User: The target is a DUF2147 domain-containing protein from Rhodoferax: MRPLNAVFLIALLAMSTTASAQNDAPTSSPASCPSPSQITPLHLYGLWRAEFEGQAQGATVLFERHPELSGSVSGGVNRNGAKALVAGDVDNGEFTLEESSDGQRITATWLGKVVENSCGKEIRGTWHKDSTQTSYPFVLRKVPGWQ

The starting design is a 93-residue minibinder: MKEIEKLVEEIEELLEKLDESKAITSKSDFWLLMRAAAVLERYAEKGKSSNAGEIVRHAIEILKKYAELNNEDIEKLYEAFKEVMEILEEMDQ

Folding the sequences together gives this model.
């Protein structure tokens, strides 16, 4: 039994059992709340929502393990049905993501930082569109239940 | 870092030529090569990319798949990535 693995907050502790008799714990949270420098690709996998300042339309972003680069994430962004590929990295709290609407060229770049005290669940930065050279602040927040 | 920055400029120019000629027919291969250039550009500017060595090694492996074409731009791109790899290995000693 892994002491920290009750990674399912939503199912917290049911099993008591013995095993964990509960009172204990788990949770949680401080011990399981990584600082920005502790975030790895594993913390990023799952579903995220992106909002952009000055735009009414947000996006859904899904990250998964990169099939060829073990230290990276890959996935997609969906803006109301318009899909693009993404792949990127996290390093010492710095987040980078390349986006491609055609599957070949980089069409946009996300540069951000994991927010302090967010337990790796919030990233803020700037989204830059290469074709128009325009930038918008973004916030990415991990959708609950995807831990 | 100035050595890698100059190589990145060459890599980007070669990738533009290869995009126009469509010599690299796999979209996913081209996508990884484009990302490798972007990662290296950030590495040269800020030294911040934990994956620079890994992505350059994959770029080299991808380019070997196209060696039989005898394409001059692919050969130059391969040599540029190999030179970057040598520099990265020297910096990690």
């Amino acid at each position: 039994m892994r002491p920290l693995n009750a990674v399912f907050l939503i199912a917290l502790l049911a099993m008591s059992t013995t095993a964990s008799a509960q009172n204990d714990a788990p949770t949680s949270s401080p011990a399981s709340c990584p600082s920005p420098s502790q975030i790895t690709p594993l913390h990023l996998y799952g579903l995220w929502r992106a909002e952009f300042e000055g735009q009414a339309q947000g996006a859904t972003v899904l990250f998964e393990r990169h099939p060829e680069l073990s230290g990276s994430v890959s996935g997609g962004v969906n803006r109301n049905g318009a899909k693009a590929l993404v792949a990127g990295d996290v390093d010492n709290g710095e987040f980078t993501l390349e986006e491609s609407s055609d599957g070949q060229r980089i069409t946009a770049t996300w540069l951000g930082k994991v927010v302090e005290n967010s337990c790796g669940k919030e990233i803020r930065g700037t989204w830059h569109k290469d074709s128009t050279q325009t930038s918008y602040p973004f916030v990415l927040r991990k959708v609950p239940g995807w831990q | 870092m100035k050595e890698i920055e100059k190589l990145v400029e060459e890599i980007e120019e070669l990738l533009e030529k290869l995009d126009e000629s469509k010599a690299i027919t796999s979209k996913s291969d081209f996508w990884l090569l484009m990302r490798a250039a972007a990662v290296l550009e950030r590495y040269a500017e800020k030294g911040k990319s934990s994956n620079a060595g890994e992505i350059v090694r994959h770029a080299i492996e991808i380019l070997k798949k196209y060696a039989e074409l005898n394409n001059e731009d692919i050969e130059k791109l391969y040599e540029a990535f190999k030179e970057v790899m040598e520099i990265l290995e020297e910096m990690d000693q």

Where does it sit?

Advisor: It lies across target strands carrying acidic D89, E94 and E98, between loops bearing L69 on one side and Q104, R105 and I106 on the other. Binder helix 2 supplies most of the contact. The binder residues discussed here are all numbered below 60, and the target's above. Every structure and outcome comes from a computer prediction, with nothing measured in a lab.

User: What does K27R/W31H/R35T/N51A do?

Advisor: This variant is expected to be a far weaker binder than the start, and cannot be placed reliably on the target. It gives up W31's broad packing, R35's salt bridges to target D89 and E98, and N51's hydrogen bonds to G71 and D89. Any of these losses could matter.

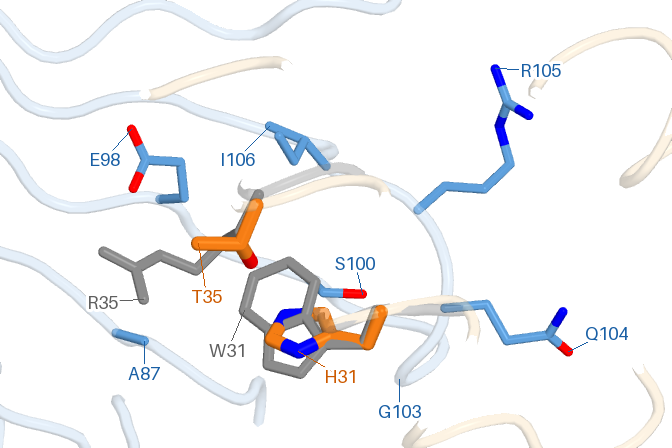
W31H/R35T is overlaid on the earlier pose near target E98 and I106, with old side chains gray, new ones orange and target residues blue. The close-ups each come from a single predicted structure, whose polar contacts are dashed; the text follows the consensus of the predictions, so the two can differ.

User: And K27S?

Advisor: Predicted binding is about the same, so the start remains the current lead. Serine rests against target Q104 as lysine does, suggesting that this helix 2 position needs no positive charge.

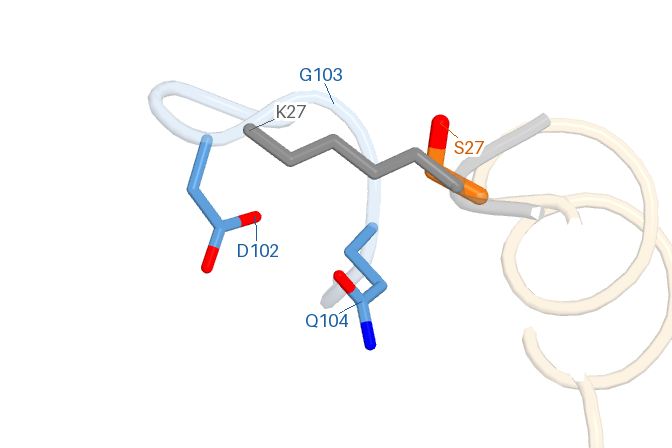
K27S is shown beside target D102, G103 and Q104.

User: What about K27Q/F30Y/A38M/S50T?

Advisor: A weaker binder is expected. Positions 27 and 30 still meet target Q104, while M38 packs more fully against E98 and I106, and T50 against D91. Binder W31 and M34 lose touch with R105, but the cause remains unclear.

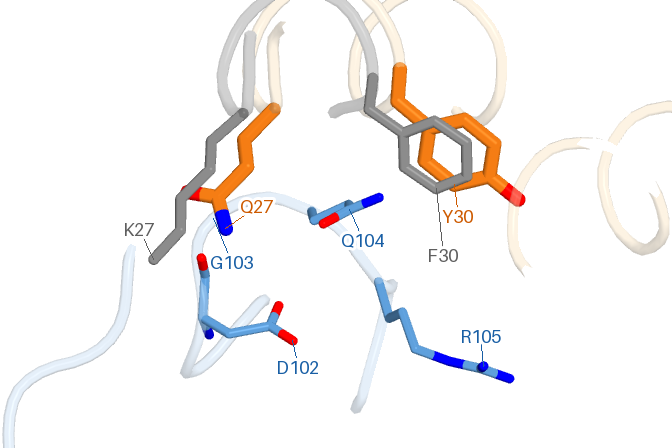
K27Q/F30Y is shown near target Q104 and R105.

User: How does K27E/F30I/K48L/N51Y fare?

Advisor: It is expected to be a much weaker binder, with no dependable placement. The changes alter both side chains 27 and 30 beside target Q104, remove the charge pairing with E94, and replace the asparagine bonded to G71 and D89. Their effects cannot be separated.

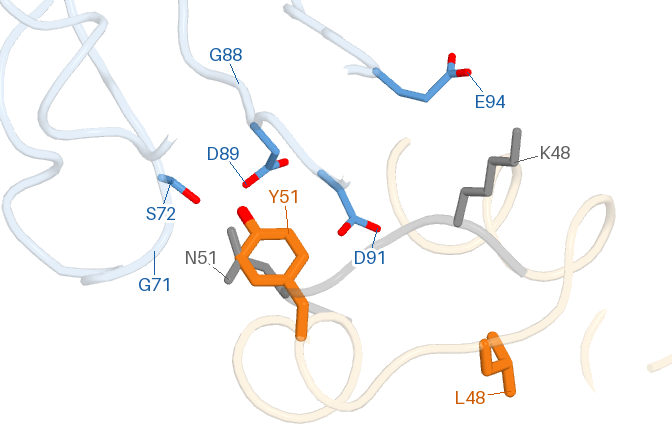
N51Y/K48L is overlaid on the earlier pose near target G71, D89 and E94.

User: What about R35A alone?

Advisor: The prediction is a far weaker binder. Arginine reaches from helix 2 to target D89 and E98, whereas alanine can pair with neither, and no convincing complex emerges. R35 therefore appears to anchor the binder on this acidic patch.

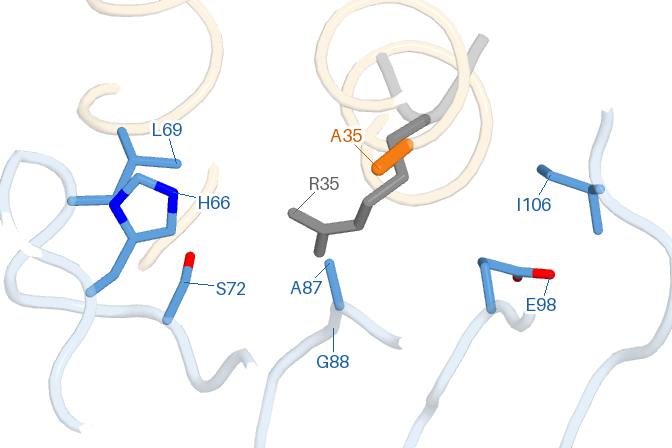
R35A is shown with target S72, A87 and E98.

User: And K48R?

Advisor: This is expected to be a stronger binder and becomes the current lead. The contacts don't explain why: this loop residue trades a salt bridge to target E94 for a glancing contact with D91, and some contacts elsewhere disappear.

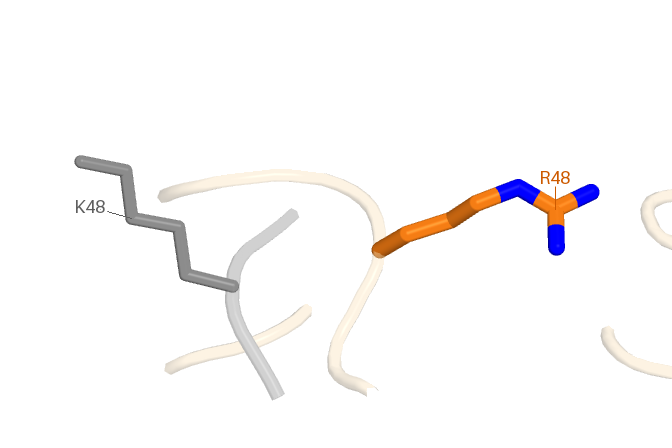
K48R is shown with the old binder overlaid on the new pose.

User: What does A38R add?

Advisor: A stronger binder is expected, so the current lead now carries A38R/K48R. Alanine meets only target E98. Arginine also lies against I106, hydrogen-bonds to T109 and forms a salt bridge with D130. Its length and charged tip probably let helix 2 reach these unused partners.

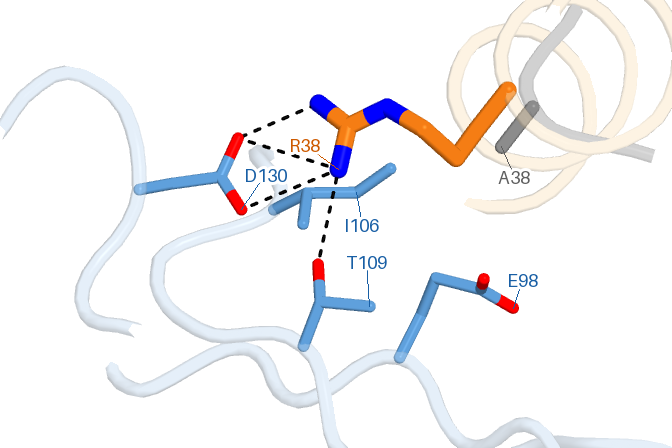
A38R is shown with target E98, I106, T109 and D130.

User: How about E16L/R42K/N51F/I55L?

Advisor: Expect a far weaker binder than the current lead. Positions 16 and 42 lose their salt bridges to target R105 and E98, and binder E54 loses its hydrogen bonds to S70. F51 spreads over G71 and D89 through D91, and L55 stays against L69, but this packing apparently cannot compensate.

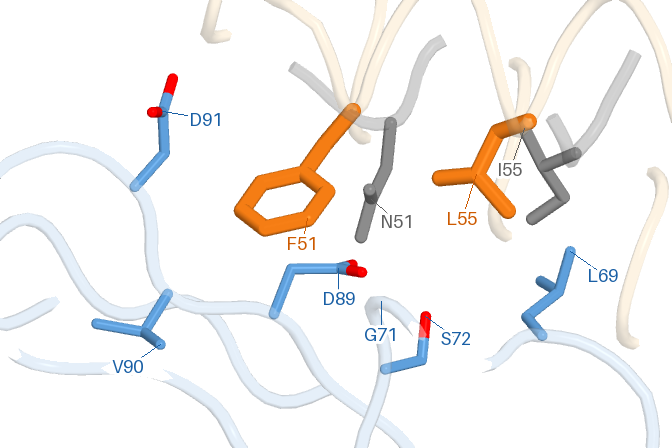
N51F/I55L is shown near target L69, G71 and D89.

User: And D19Y?

Advisor: It is expected to be a comparable binder and is not kept. On helix 1, aspartate's salt bridge to target R105 and hydrogen bond to Q104 give way to tyrosine packing against both, possibly an even trade.

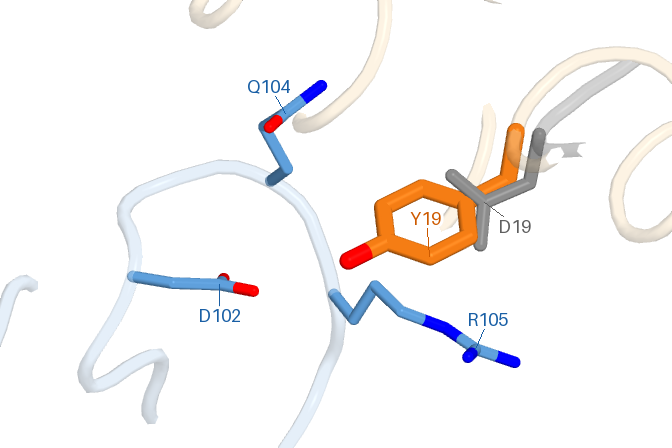
D19Y is shown beside target D102, Q104 and R105.

User: What about E16D?

Advisor: Predicted binding hardly moves, and the current lead stands. The shorter acid no longer holds target R105 consistently, suggesting that this salt bridge is dispensable.

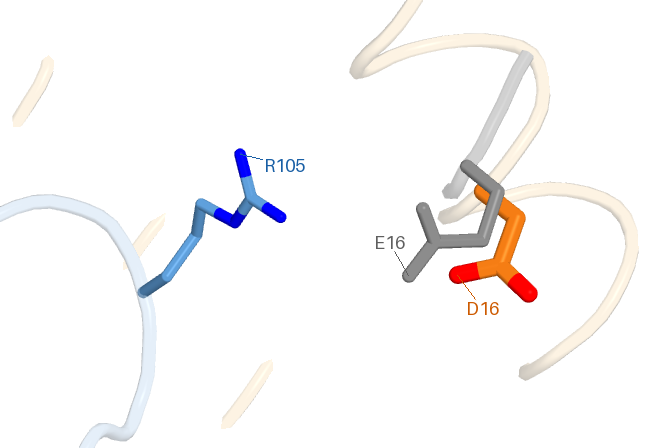
E16D is shown with target R105.

User: What happens with W31F?

Advisor: An equivalent binder is expected, so tryptophan stays. The smaller ring loses target V86 and E99, keeps E98, S100, Q104 and I106, and comes with a backbone-to-backbone hydrogen bond to Q104. Either aromatic seems to suit this surface.

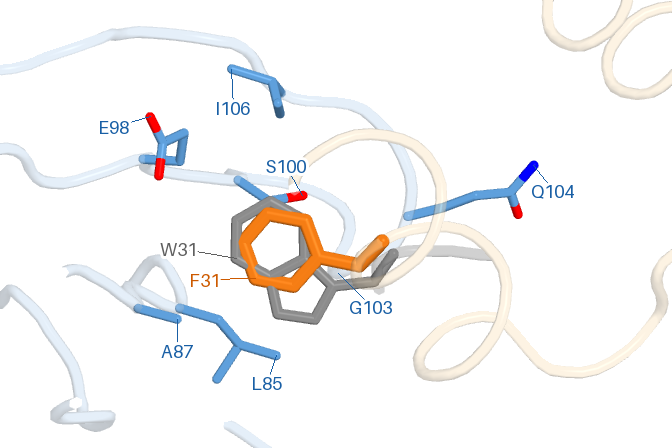
W31F is shown among target E98, S100, Q104 and I106.

User: And K46Y?

Advisor: Expected binding is essentially unchanged, as is the current lead. Tyrosine finds no lasting partner to replace lysine's salt bridge with target E94, so that pairing probably contributes little.

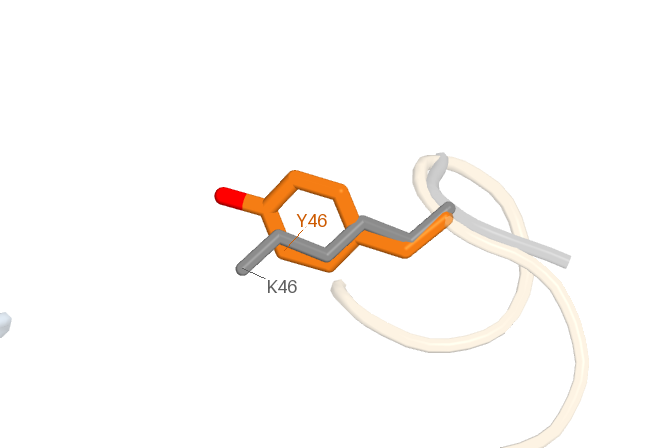
K46Y is shown with the old binder overlaid on the new pose.

User: How does K27R/F30L/R42Q/N51Y do?

Advisor: It is expected to be a far weaker binder, and its position on the target is uncertain. Glutamine lacks the charge that pairs R42 with target E98, tyrosine adds bulk beside G71, and the other changes border Q104. None can be blamed individually.

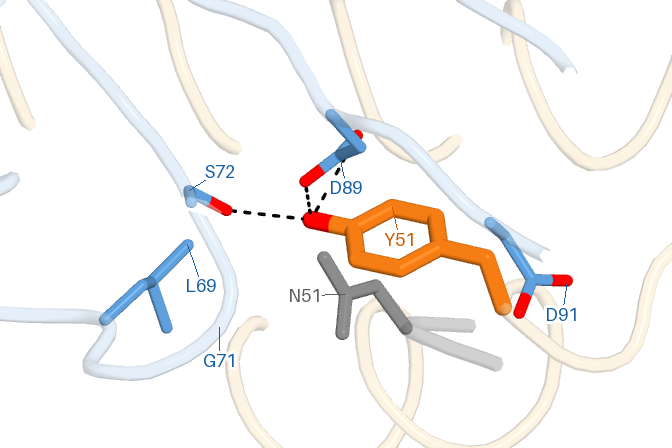
N51Y is shown near target G71, D89 and D91.

User: What about L32I/R35K/R38K/N51F?

Advisor: A much weaker binder is predicted. K35 keeps the salt bridges to target D89 and E98, and I32 gains packing against E68. However, K38 loses T109 and D130, F51 lacks asparagine's hydrogen bonds, and binder H58 leaves E68. Lysine's shorter reach at 38 may be part of the cost.

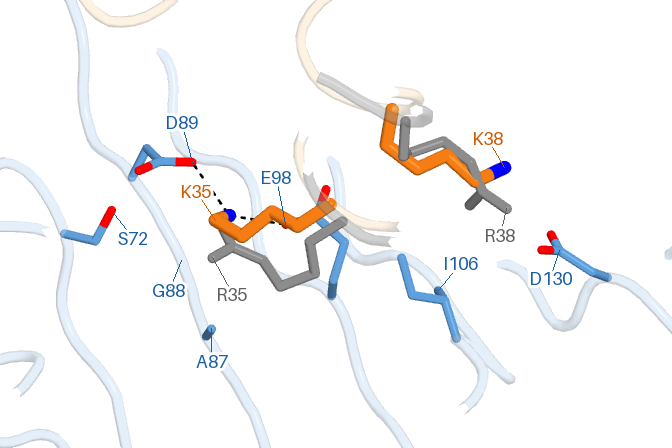
R35K/R38K is shown with target D89, E98 and D130.

User: And E16D/W31F/M34E/N51L?

Advisor: This variant is expected to be a stronger binder, and all four changes enter the current lead. Where methionine only touches target I106, E34 adds a hydrogen bond to its backbone and a salt bridge to R105. L51 keeps the packing against G71 and D89 without the hydrogen bonds. D16 pairs with R105, F31 bonds to Q104 through the backbone, and binder R42 gains D89. Since E16D and W31F are each neutral alone, the gain may come from M34E, N51L or the combination.

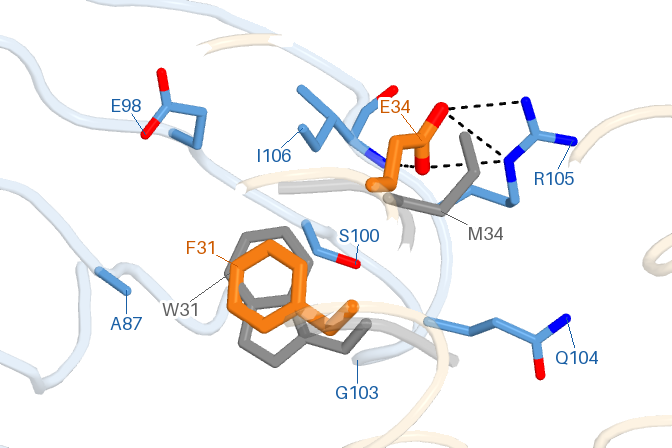
W31F/M34E is shown beside target Q104, R105 and I106.

User: What does E34V do?

Advisor: The expectation is a far weaker binder. Valine still touches target I106 but loses the bond to its backbone and the R105 salt bridge, while binder F30, F31 and R35 each lose an interaction. This single change suggests that glutamate's polar contacts matter greatly here.

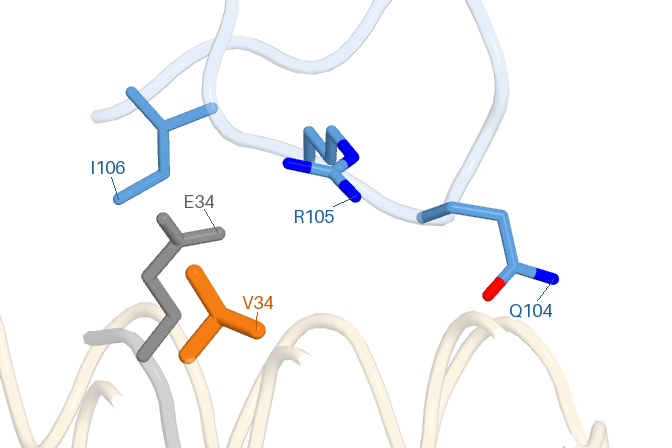
E34V is shown with target Q104, R105 and I106.

User: How about K27R/R42K/S50E/E54Q?

Advisor: It is expected to be a much weaker binder. R27 gains a hydrogen bond to the target's D102 backbone, but K42 loses the salt bridges to D89 and E98. E50 leaves D91, perhaps through charge repulsion, and Q54 only grazes the loop where glutamate hydrogen-bonds to S70 and G71. The share of each is unknown.

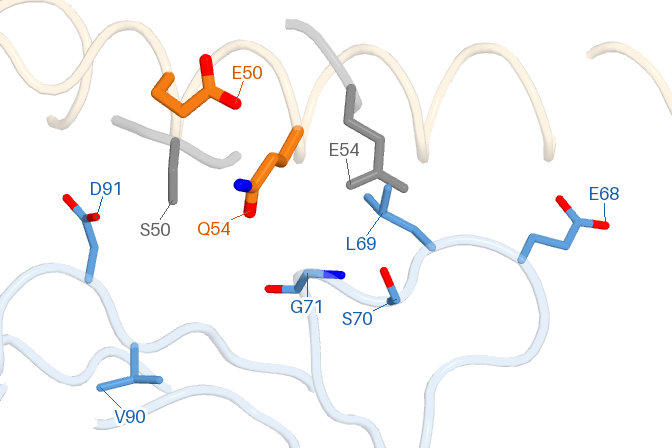
E54Q/S50E is shown near target S70, G71 and D91.

User: Which design comes out best overall?

Advisor: The one carrying E16D/W31F/M34E/A38R/K48R/N51L, which has a confidently modelled interface and is expected to be a far stronger binder than the start: MKEIEKLVEEIEELLDKLDESKAITSKSDFFLLERAARVLERYAEKGRSSLAGEIVRHAIEILKKYAELNNEDIEKLYEAFKEVMEILEEMDQ

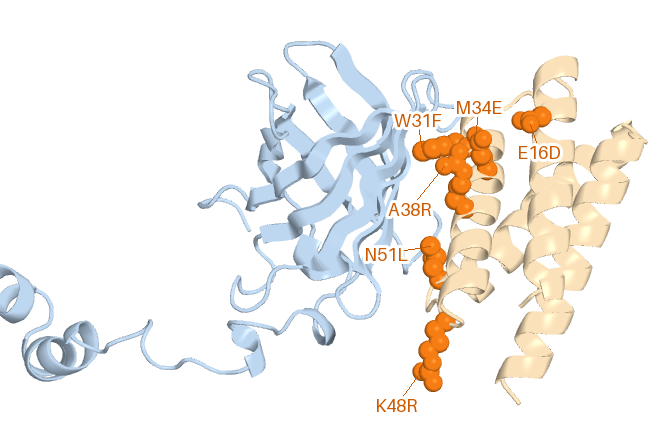
The final complex has the target in pale blue and the binder in pale orange, with side chains that differ from the start as orange spheres.

User: What does this target want from a binder?

Advisor: The predictions favor a helix presenting arginines to the target's acids: R35 to D89 and E98, and R38 to D130. They also favor glutamate at 34, facing target R105 and the I106 backbone, and an aromatic ring at 31, either tryptophan or phenylalanine. Arginine at 48 is preferred to lysine for unclear reasons.

Binder R42 near the acidic strands and E54 at the target's S70 loop look worth keeping, though that evidence comes only from combined changes. Position 51 accepts asparagine or leucine, while aromatics there appear only in combinations predicted to bind far more weakly. Positions 16, 19, 27 and 46 tolerate the single changes tried. Above all, the predictions argue against swapping the charged side chains at 34 and 35 for small nonpolar ones.